Shaping a nanobody loop against the bacterial protease Prp

How does a binder engage a surface that is greasy and charged at once? The site considered here, on the bacterial ribosomal processing cysteine protease Prp, spans a helix, a loop and a strand, with hydrophobic side chains lying among acidic and basic ones. Burying hydrophobic groups is generally favorable, whereas stripping water from a charge is costly unless it finds a partner.

The target sequence: MLEIRILDKKDAICVRAEGHTGYAEEGKDIVCAGVSALLQTLLMWLAEEYGDRLEVEKRKGFLQVTFPAEEKSRFVFSVFLKGLREIERIYSKHLDIKEVKNDV

The starting binder, a nanobody of 120 residues: QVQLVESGGGLVQAGGSLRLSCAASGSIPSFYERGWYRQAPGKQREVVATSASDGTTNYADSVKGRFTISRDNDKNTVDLQMNNLKPEDTADYYCRARSTFYGGAKITYWGQGTQVTVSS

Predicted structure:
């Protein structure tokens, strides 16, 4: 199971991916490949847009990205989140996405 | 893609020595900073030693003169030689590396940690 947690703060969005999709062995896991492609593309866009205002932490089975929350970043993120949610819908035993909003 | 793996932790008597090693594997980028951090139970993670790519090293005051950070570029490792260990050095020790990424963004990589216990 890969868990993606999204913390939506007033000034920032924090996306944390933790665990493994576990759909198939490494190199054959199409769920892992799909999630990785979406997250890597999002990271590239965020890095180019925000530069050193982007915070990225990595370790084995862990990725955390923190980026400024504004109209543009929210719009772009919503596109990638739609893709991630579709993967979750189809492969619900392998991907779980939780959104937490700070203004609740 | 890049993974950091610590080794060399364990149990040691006060006054003893340990050498921690951190190996980088996978698609290894250029790191502009390598370092060792530690976290004792109930405390926040703190810096122990850092080594910048320009040769600059820094140490926490509590370890100066006892600990030495060193790099081996051929093996892609960063080591922490810990001498004259004290019970207060007991902690989980974490390797950290930082690289630049696309667009000037910075990525921080962490290892899984290695436990050091210093008995009195």
């Amino acid at each position: 199971m890969l868990e993606i947690r999204i913390l939506d703060k007033k000034d920032a969005i924090c996306v944390r991916a933790e665990g493994h999709t576990g759909y198939a062995e490494e190199g054959k896991d199409i769920v892992c490949a799909g999630v990785s492609a979406l997250l890597q593309t999002l990271l590239m866009w965020l890095a180019e847009e925000y530069g050193d205002r982007l915070e990225v932490e990595k370790r084995k089975g862990f990725l955390q990205v923190t980026f400024p929350a504004e109209e543009k970043s929210r719009f772009v993120f919503s596109v990638f989140l739609k893709g991630l949610r579709e993967i979750e819908r189809i492969y619900s035993k392998h991907l779980d996405i939780k959104e937490v909003k700070n203004d609740v | 893609q890049v993974q950091l793996v610590e080794s060399g932790g364990g149990l040691v008597q006060a006054g003893g020595s340990l050498r921690l090693s951190c190996a980088a594997s996978g698609s290894i980028p250029s790191f502009y900073e390598r370092g060792w951090y530690r976290q004792a139970p109930g405390k926040q993670r703190e810096v122990v030693a850092t080594s910048a790519s320009d040769g600059t090293t820094n140490y926490a005051d509590s370890v100066k003169g006892r600990f030495t950070i060193s790099r081996d570029n051929d093996k892609n490792t960063v080591d922490l030689q810990m001498n004259n260990l004290k019970p207060e050095d007991t902690a989980d020790y974490y390797c950290r590396a930082r690289s630049t990424f696309y667009g000037g963004a910075k990525i921080t990589y962490w290892g899984q940690g290695t436990q050091v216990t210093v008995s009195s």

Nothing here is measured in a lab: structures and outcomes alike are computed predictions. Residues are numbered sequentially along each chain, not by an antibody scheme.

The starting nanobody works mainly through its third hypervariable loop, CDR3. Its Phe101 and Tyr102 rest on the target's helix, Ala105 sits between helix and strand, and residues 107 to 109 follow the strand, along with Trp110 of the framework. Every replacement below lies in CDR3, and each round is compared with the parent sequence, meaning the best design so far.

Round 1 changes threonine 108 to serine: predicted binding deteriorates versus the parent sequence. Either residue forms backbone hydrogen bonds with the target's Val56 and Lys58, so the contacts do not explain the loss. Threonine's branched side chain favors an extended backbone, which may help in this setting. Thr108 stays.

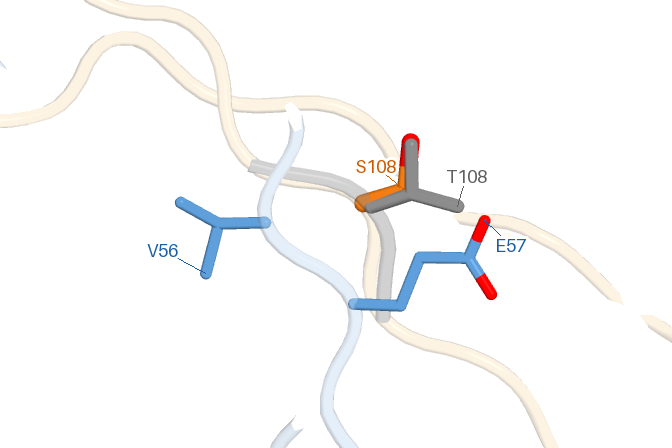
Threonine 108 to serine beside the target's Val56 and Glu57, with the old side chain gray, the new one orange and target residues blue. Dashes in these pictures mark polar contacts in a single prediction; the text counts only contacts that most of the models share.

If the binder is given glycine 103 to aspartate, lysine 106 to arginine, isoleucine 107 to leucine and tyrosine 109 to valine, as in round 2, it is expected to bind far worse. In the parent sequence, Ile107 and Tyr109 lie against the target's Lys58, while Gly103 and Lys106 only graze the surface. The variant cannot be placed reliably and is dropped. An aspartate near the target's Glu48 might be repelled, but no single replacement can be blamed.

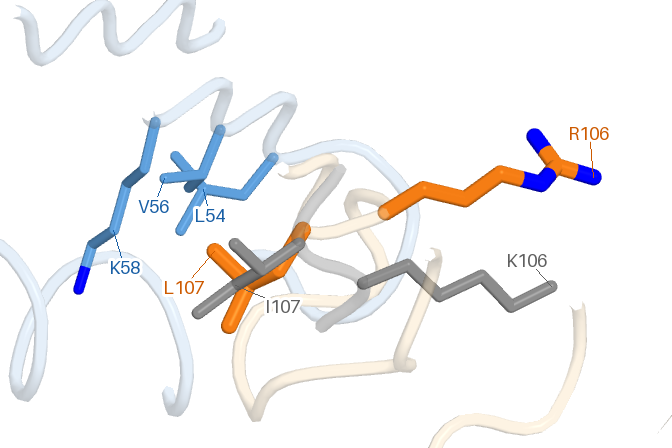
Isoleucine 107 to leucine and lysine 106 to arginine, laid onto the parent's pose near the target's Leu54, Val56 and Lys58.

Tyrosine 102 to arginine, in round 3, is worth a look because it greatly improves predicted binding. The tyrosine lies against the target's Met44 and Glu48. Arginine keeps those contacts and adds a salt bridge to Glu48, while the binder's Ala105 settles against the target's Gly51. A long hydrocarbon stem with a positive tip plausibly suits a methionine beside a glutamate. This variant becomes the parent sequence.

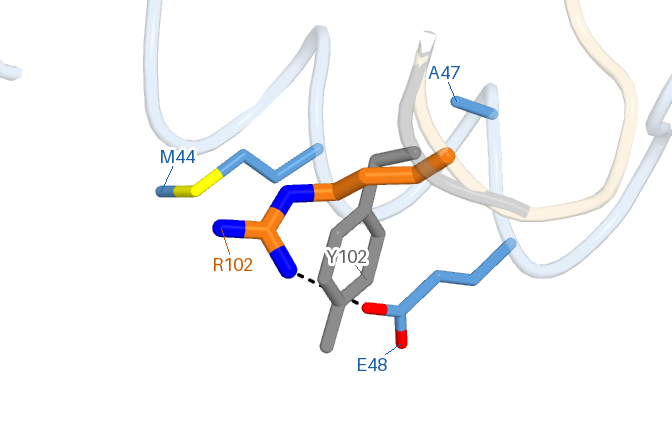
Tyrosine 102 to arginine, with the target's Met44, Ala47 and Glu48.

Here is my read on round 4, which combines glycine 103 to valine, alanine 105 to glutamine, isoleucine 107 to tryptophan and threonine 108 to lysine: a large predicted loss in affinity. The parent's small Ala105 nestles against the target's Ala47, Gly51 and Leu54. Every replacement adds bulk, so crowding is possible, but there is no trustworthy model of the complex to confirm it. None is kept.

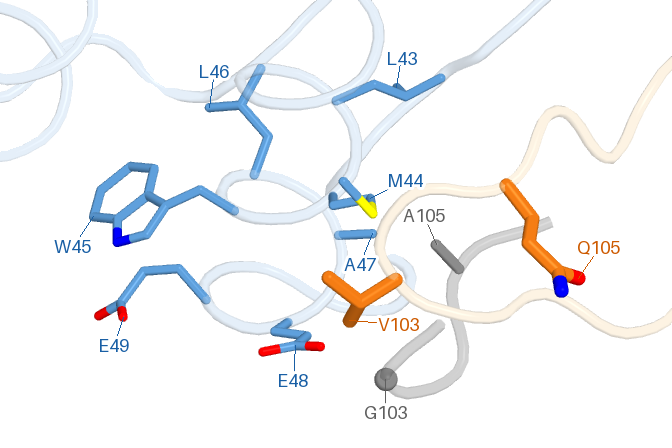
Glycine 103 to valine and alanine 105 to glutamine, laid onto the parent's pose along target residues Leu43 to Glu49.

With threonine 108 to serine in place for round 5, now alongside Arg102, modelled binding is weaker than for the parent sequence. The backbone bonds to the target's Val56 and Lys58 persist, but the binder's Phe101 loses contact with the target's Met44. A small change on the strand may thus be felt across the loop. Threonine is retained.

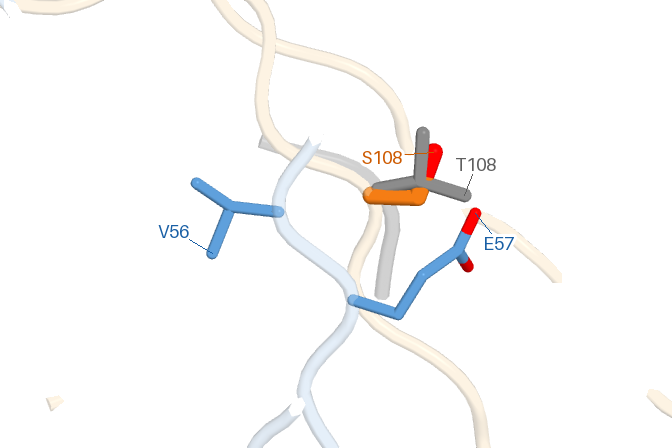
Threonine 108 to serine, next to the target's Val56 and Glu57.

Within the binder, round 6 changes phenylalanine 101 to isoleucine, alanine 105 to asparagine, isoleucine 107 to lysine and tyrosine 109 to leucine, which sharply decreases predicted affinity. The parent's Phe101 covers the target's Leu43, Met44 and Ala47, and its Ile107 meets Val56 and Lys58. No dependable arrangement emerges for the variant. Removing rings while adding polar groups may erode the hydrophobic contact, and the set is discarded.

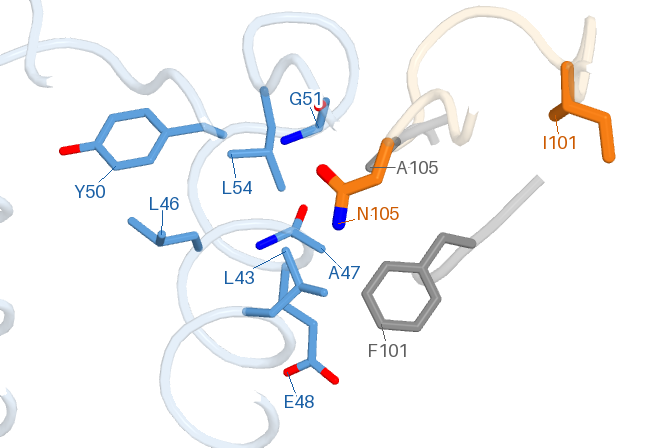
Alanine 105 to asparagine and phenylalanine 101 to isoleucine, laid onto the parent's pose near the target's Leu43, Ala47, Gly51 and Leu54.

Round 7 brings arginine 102 to leucine, glycine 103 to asparagine, isoleucine 107 to tryptophan and threonine 108 to tryptophan: computed binding deteriorates severely. Leucine cannot reproduce the salt bridge to the target's Glu48, and neighboring tryptophans may fit poorly along the strand. Both ideas are inferences, since the variant's placement is uncertain. The parent sequence stands.

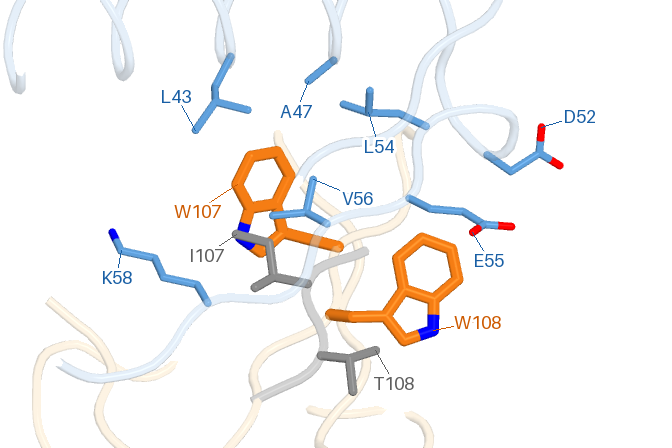
Threonine 108 to tryptophan and isoleucine 107 to tryptophan, with target residues including Leu54, Glu55, Val56 and Lys58.

If the binder is given alanine 105 to methionine alone, in round 8, it is predicted to bind far worse. Methionine keeps alanine's contacts with the target's Ala47 and Leu54 and trades Gly51 for Val56. Meanwhile, the binder's Phe101 loses its hold on the target's Leu43, Met44 and Ala47. In this version of the loop, the longer side chain seems to fit at the ring's expense. Ala105 stays.

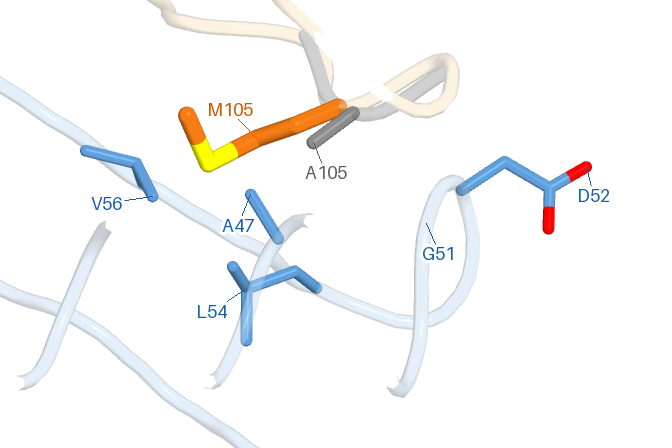
Alanine 105 to methionine among the target's Ala47, Gly51, Asp52, Leu54 and Val56.

Arginine 102 to methionine, in round 9, is worth a look because it greatly impairs predicted binding. Methionine still touches the target's Met44, but both the packing and the salt bridge with Glu48 disappear. The binder's Phe101 and Ala105 also slip from the target's Leu43 and Gly51, respectively. Length without charge appears insufficient, and arginine remains.

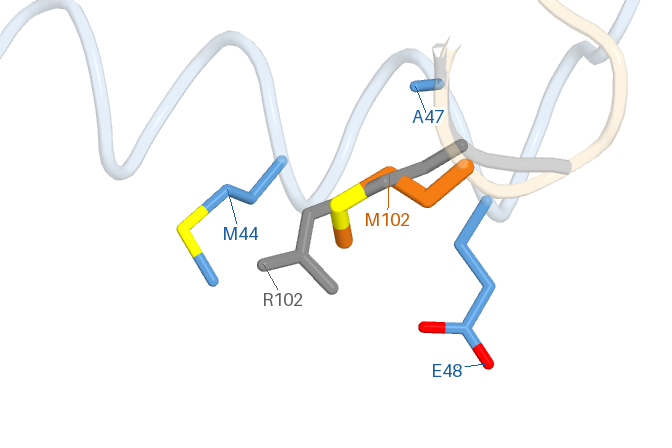
Arginine 102 to methionine, facing the target's Met44, Ala47 and Glu48.

My read on phenylalanine 101 to tryptophan, in round 10, is probably no real difference in computed affinity. The larger ring covers the same target residues, Leu43, Met44 and Ala47, while the binder's Ala105 loses contact with the target's Gly51. There seems to be room for a bigger aromatic group, without a clear reward. The parent sequence is unchanged.

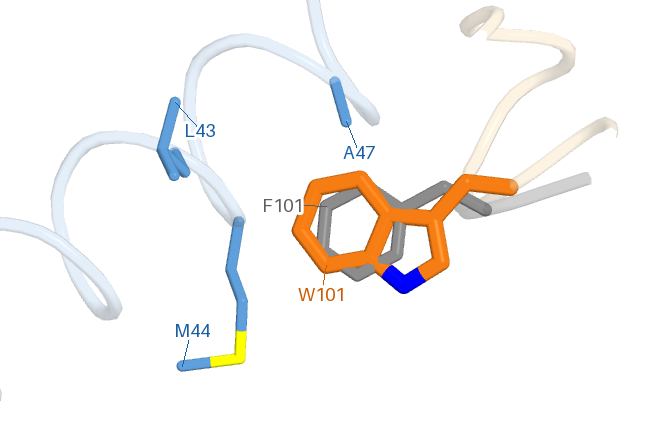
Phenylalanine 101 to tryptophan, with the target's Leu43, Met44 and Ala47.

With phenylalanine 101 to isoleucine, arginine 102 to tyrosine, lysine 106 to arginine and threonine 108 to serine in place for round 11, predicted binding is far weaker. The set gives up the ring at 101 and the salt bridge to the target's Glu48, and its new contacts cannot be read with confidence. Tyr102 and Ser108 have each fared worse before, so several penalties may be accumulating. Nothing carries forward.

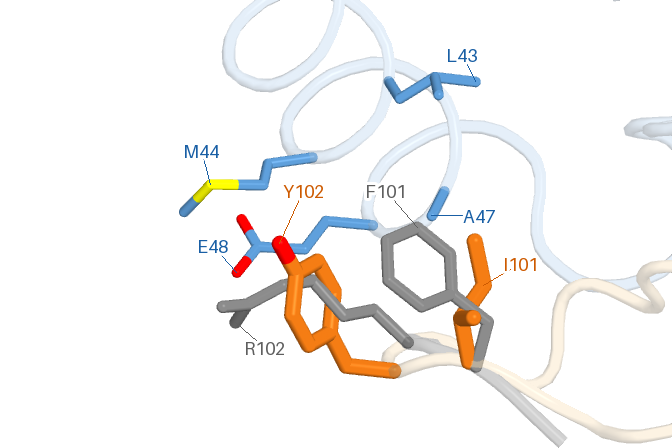
Arginine 102 to tyrosine and phenylalanine 101 to isoleucine, with the target's Leu43, Met44, Ala47 and Glu48.

Within the binder, round 12 changes tyrosine 109 to phenylalanine, which decreases predicted affinity. Both rings lie against the target's Lys58, so the contacts leave this result unexplained. Only the hydroxyl is missing, which suggests that it contributes in some less visible way. Tyr109 is kept.

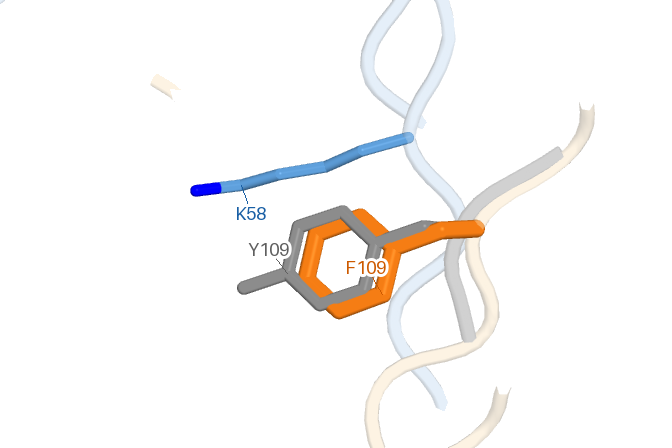
Tyrosine 109 to phenylalanine beside the target's Lys58.

Round 13 combines phenylalanine 101 to leucine, glycine 103 to tyrosine, glycine 104 to asparagine and isoleucine 107 to phenylalanine: modelled binding deteriorates greatly. The parent's glycines merely brush the target around Gly51 and Asp52, but glycine permits turns that other residues find difficult. Replacing both might distort the loop, although the changes at 101 and 107 could matter as much. The variant has no reliable bound structure and is set aside.

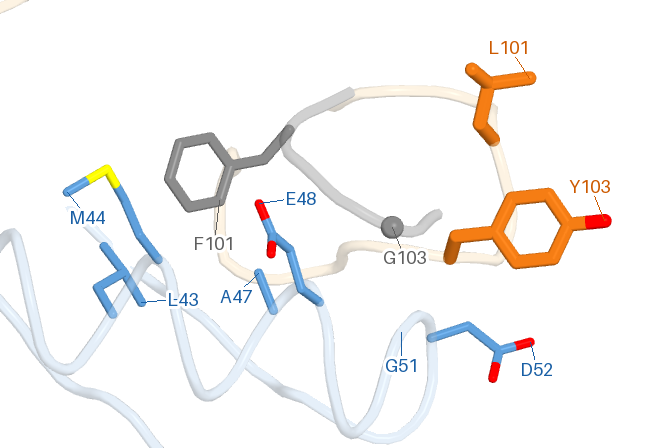
Glycine 103 to tyrosine and phenylalanine 101 to leucine, laid onto the parent's pose near the target's Leu43, Met44, Ala47, Glu48, Gly51 and Asp52.

If the binder is given phenylalanine 101 to tyrosine, in round 14, it is expected to bind better. The ring stays on the target's Leu43 and Ala47 but no longer rests on Met44, so the contacts do not account for the gain. A hydroxyl might suit the watery edge of this hydrophobic patch. Tyr101 joins Arg102 in the new parent sequence.

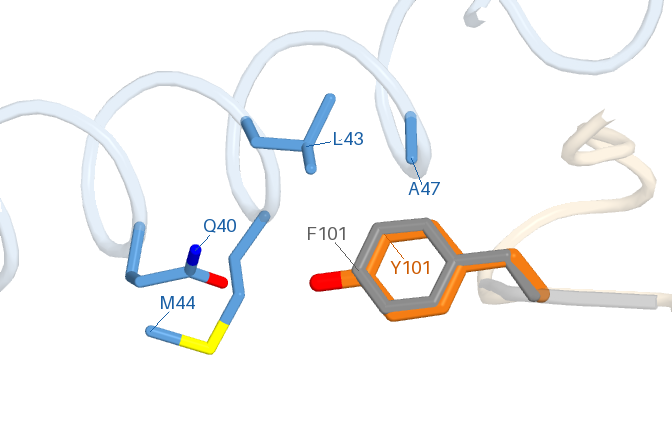
Phenylalanine 101 to tyrosine, with the target's Gln40, Leu43, Met44 and Ala47.

Arginine 102 to tyrosine, in round 15, deserves a look because it impairs predicted binding. Tyrosine preserves the packing against the target's Met44 and Glu48 but forfeits the salt bridge. This reverses round 3 and supports the inference that the positive charge matters. Arg102 stays.

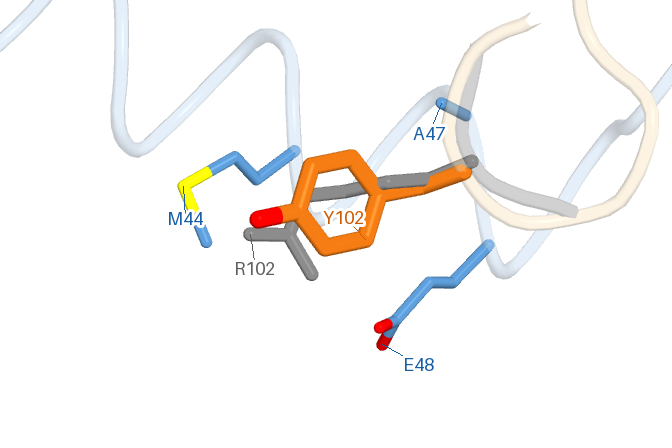
Arginine 102 to tyrosine, near the target's Met44, Ala47 and Glu48.

Here is my read on round 16, which combines tyrosine 101 to tryptophan, glycine 103 to lysine, alanine 105 to methionine and threonine 108 to serine: a predicted gain in affinity. Trp101 recovers the target's Met44 while keeping Leu43 and Ala47. Where glycine hardly reached the target, Lys103 lies against Ala47 and Glu48, forms a salt bridge with Glu48 and makes a backbone hydrogen bond with Asp52. Met105 keeps the target's Ala47 and Leu54, exchanging Gly51 for Leu46 and Val56.

Along the strand, Ser108 retains its backbone bonds, touches the target's Glu55 and Glu57, and hydrogen bonds to Glu55. The binder's Arg96 gains salt bridges to both glutamates and its Arg98 pairs with Glu55, although its Ile107 leaves the target's Val56. Tried singly on earlier parents, Met105 and Ser108 lose ground and Trp101 is neutral, while Lys103 is never tried alone. The credit therefore belongs to the group, which may reseat the loop, and all four replacements are kept.

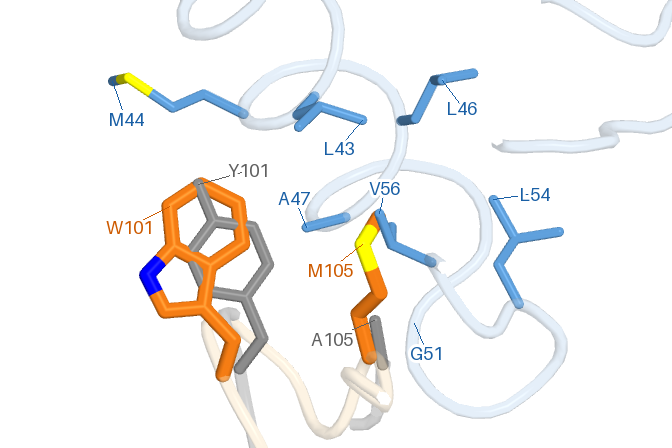
Alanine 105 to methionine and tyrosine 101 to tryptophan, with the target's Leu43, Met44, Leu46, Ala47, Leu54 and Val56.

This variant is the best design overall, with a confidently modelled interface and far better predicted binding than the start. It carries Trp101, Arg102, Lys103, Met105 and Ser108.

The final sequence: QVQLVESGGGLVQAGGSLRLSCAASGSIPSFYERGWYRQAPGKQREVVATSASDGTTNYADSVKGRFTISRDNDKNTVDLQMNNLKPEDTADYYCRARSTWRKGMKISYWGQGTQVTVSS

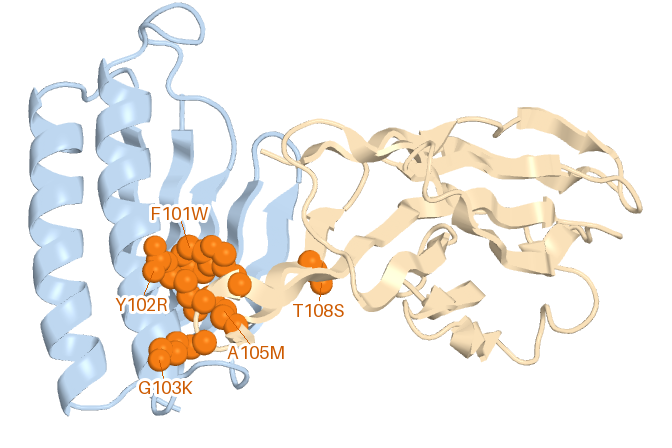
The whole final complex, with the target pale blue, the binder pale orange and the side chains that differ from the start as orange spheres.

On the target's helix, the predictions favor an aromatic ring at binder position 101 over Leu43 and Ala47, with tyrosine the best single replacement tried. They also favor a long, positive side chain near the target's Glu48. Arg102 supplies that salt bridge at first; in the final design Lys103 does, while Arg102 rests on the target's Met44. Position 105 suits a nonpolar residue whose size depends on its neighbors, alanine in the earlier loop and methionine in the final one.

Along the target's strand, the predictions favor backbone pairing of the binder's Lys106, Ser108 and Trp110 with the stretch from Leu54 to Lys58. Ile107 and Tyr109 lie against the target's Lys58, and Arg96 and Arg98 meet the strand's glutamates. At 108, threonine is preferred when that position alone is varied, and serine succeeds only in the final combination.

The predictions argue against leaving the target's Glu48 without a positive partner, removing the hydroxyl of the binder's Tyr109, or enlarging position 105 in isolation. Every set that replaces Ile107 or puts an aliphatic residue at 101 also fares far worse, though those effects are never separated from the accompanying replacements. Above all, the predictions favor a loop that holds helix and strand together, so each side chain must be judged alongside its neighbors.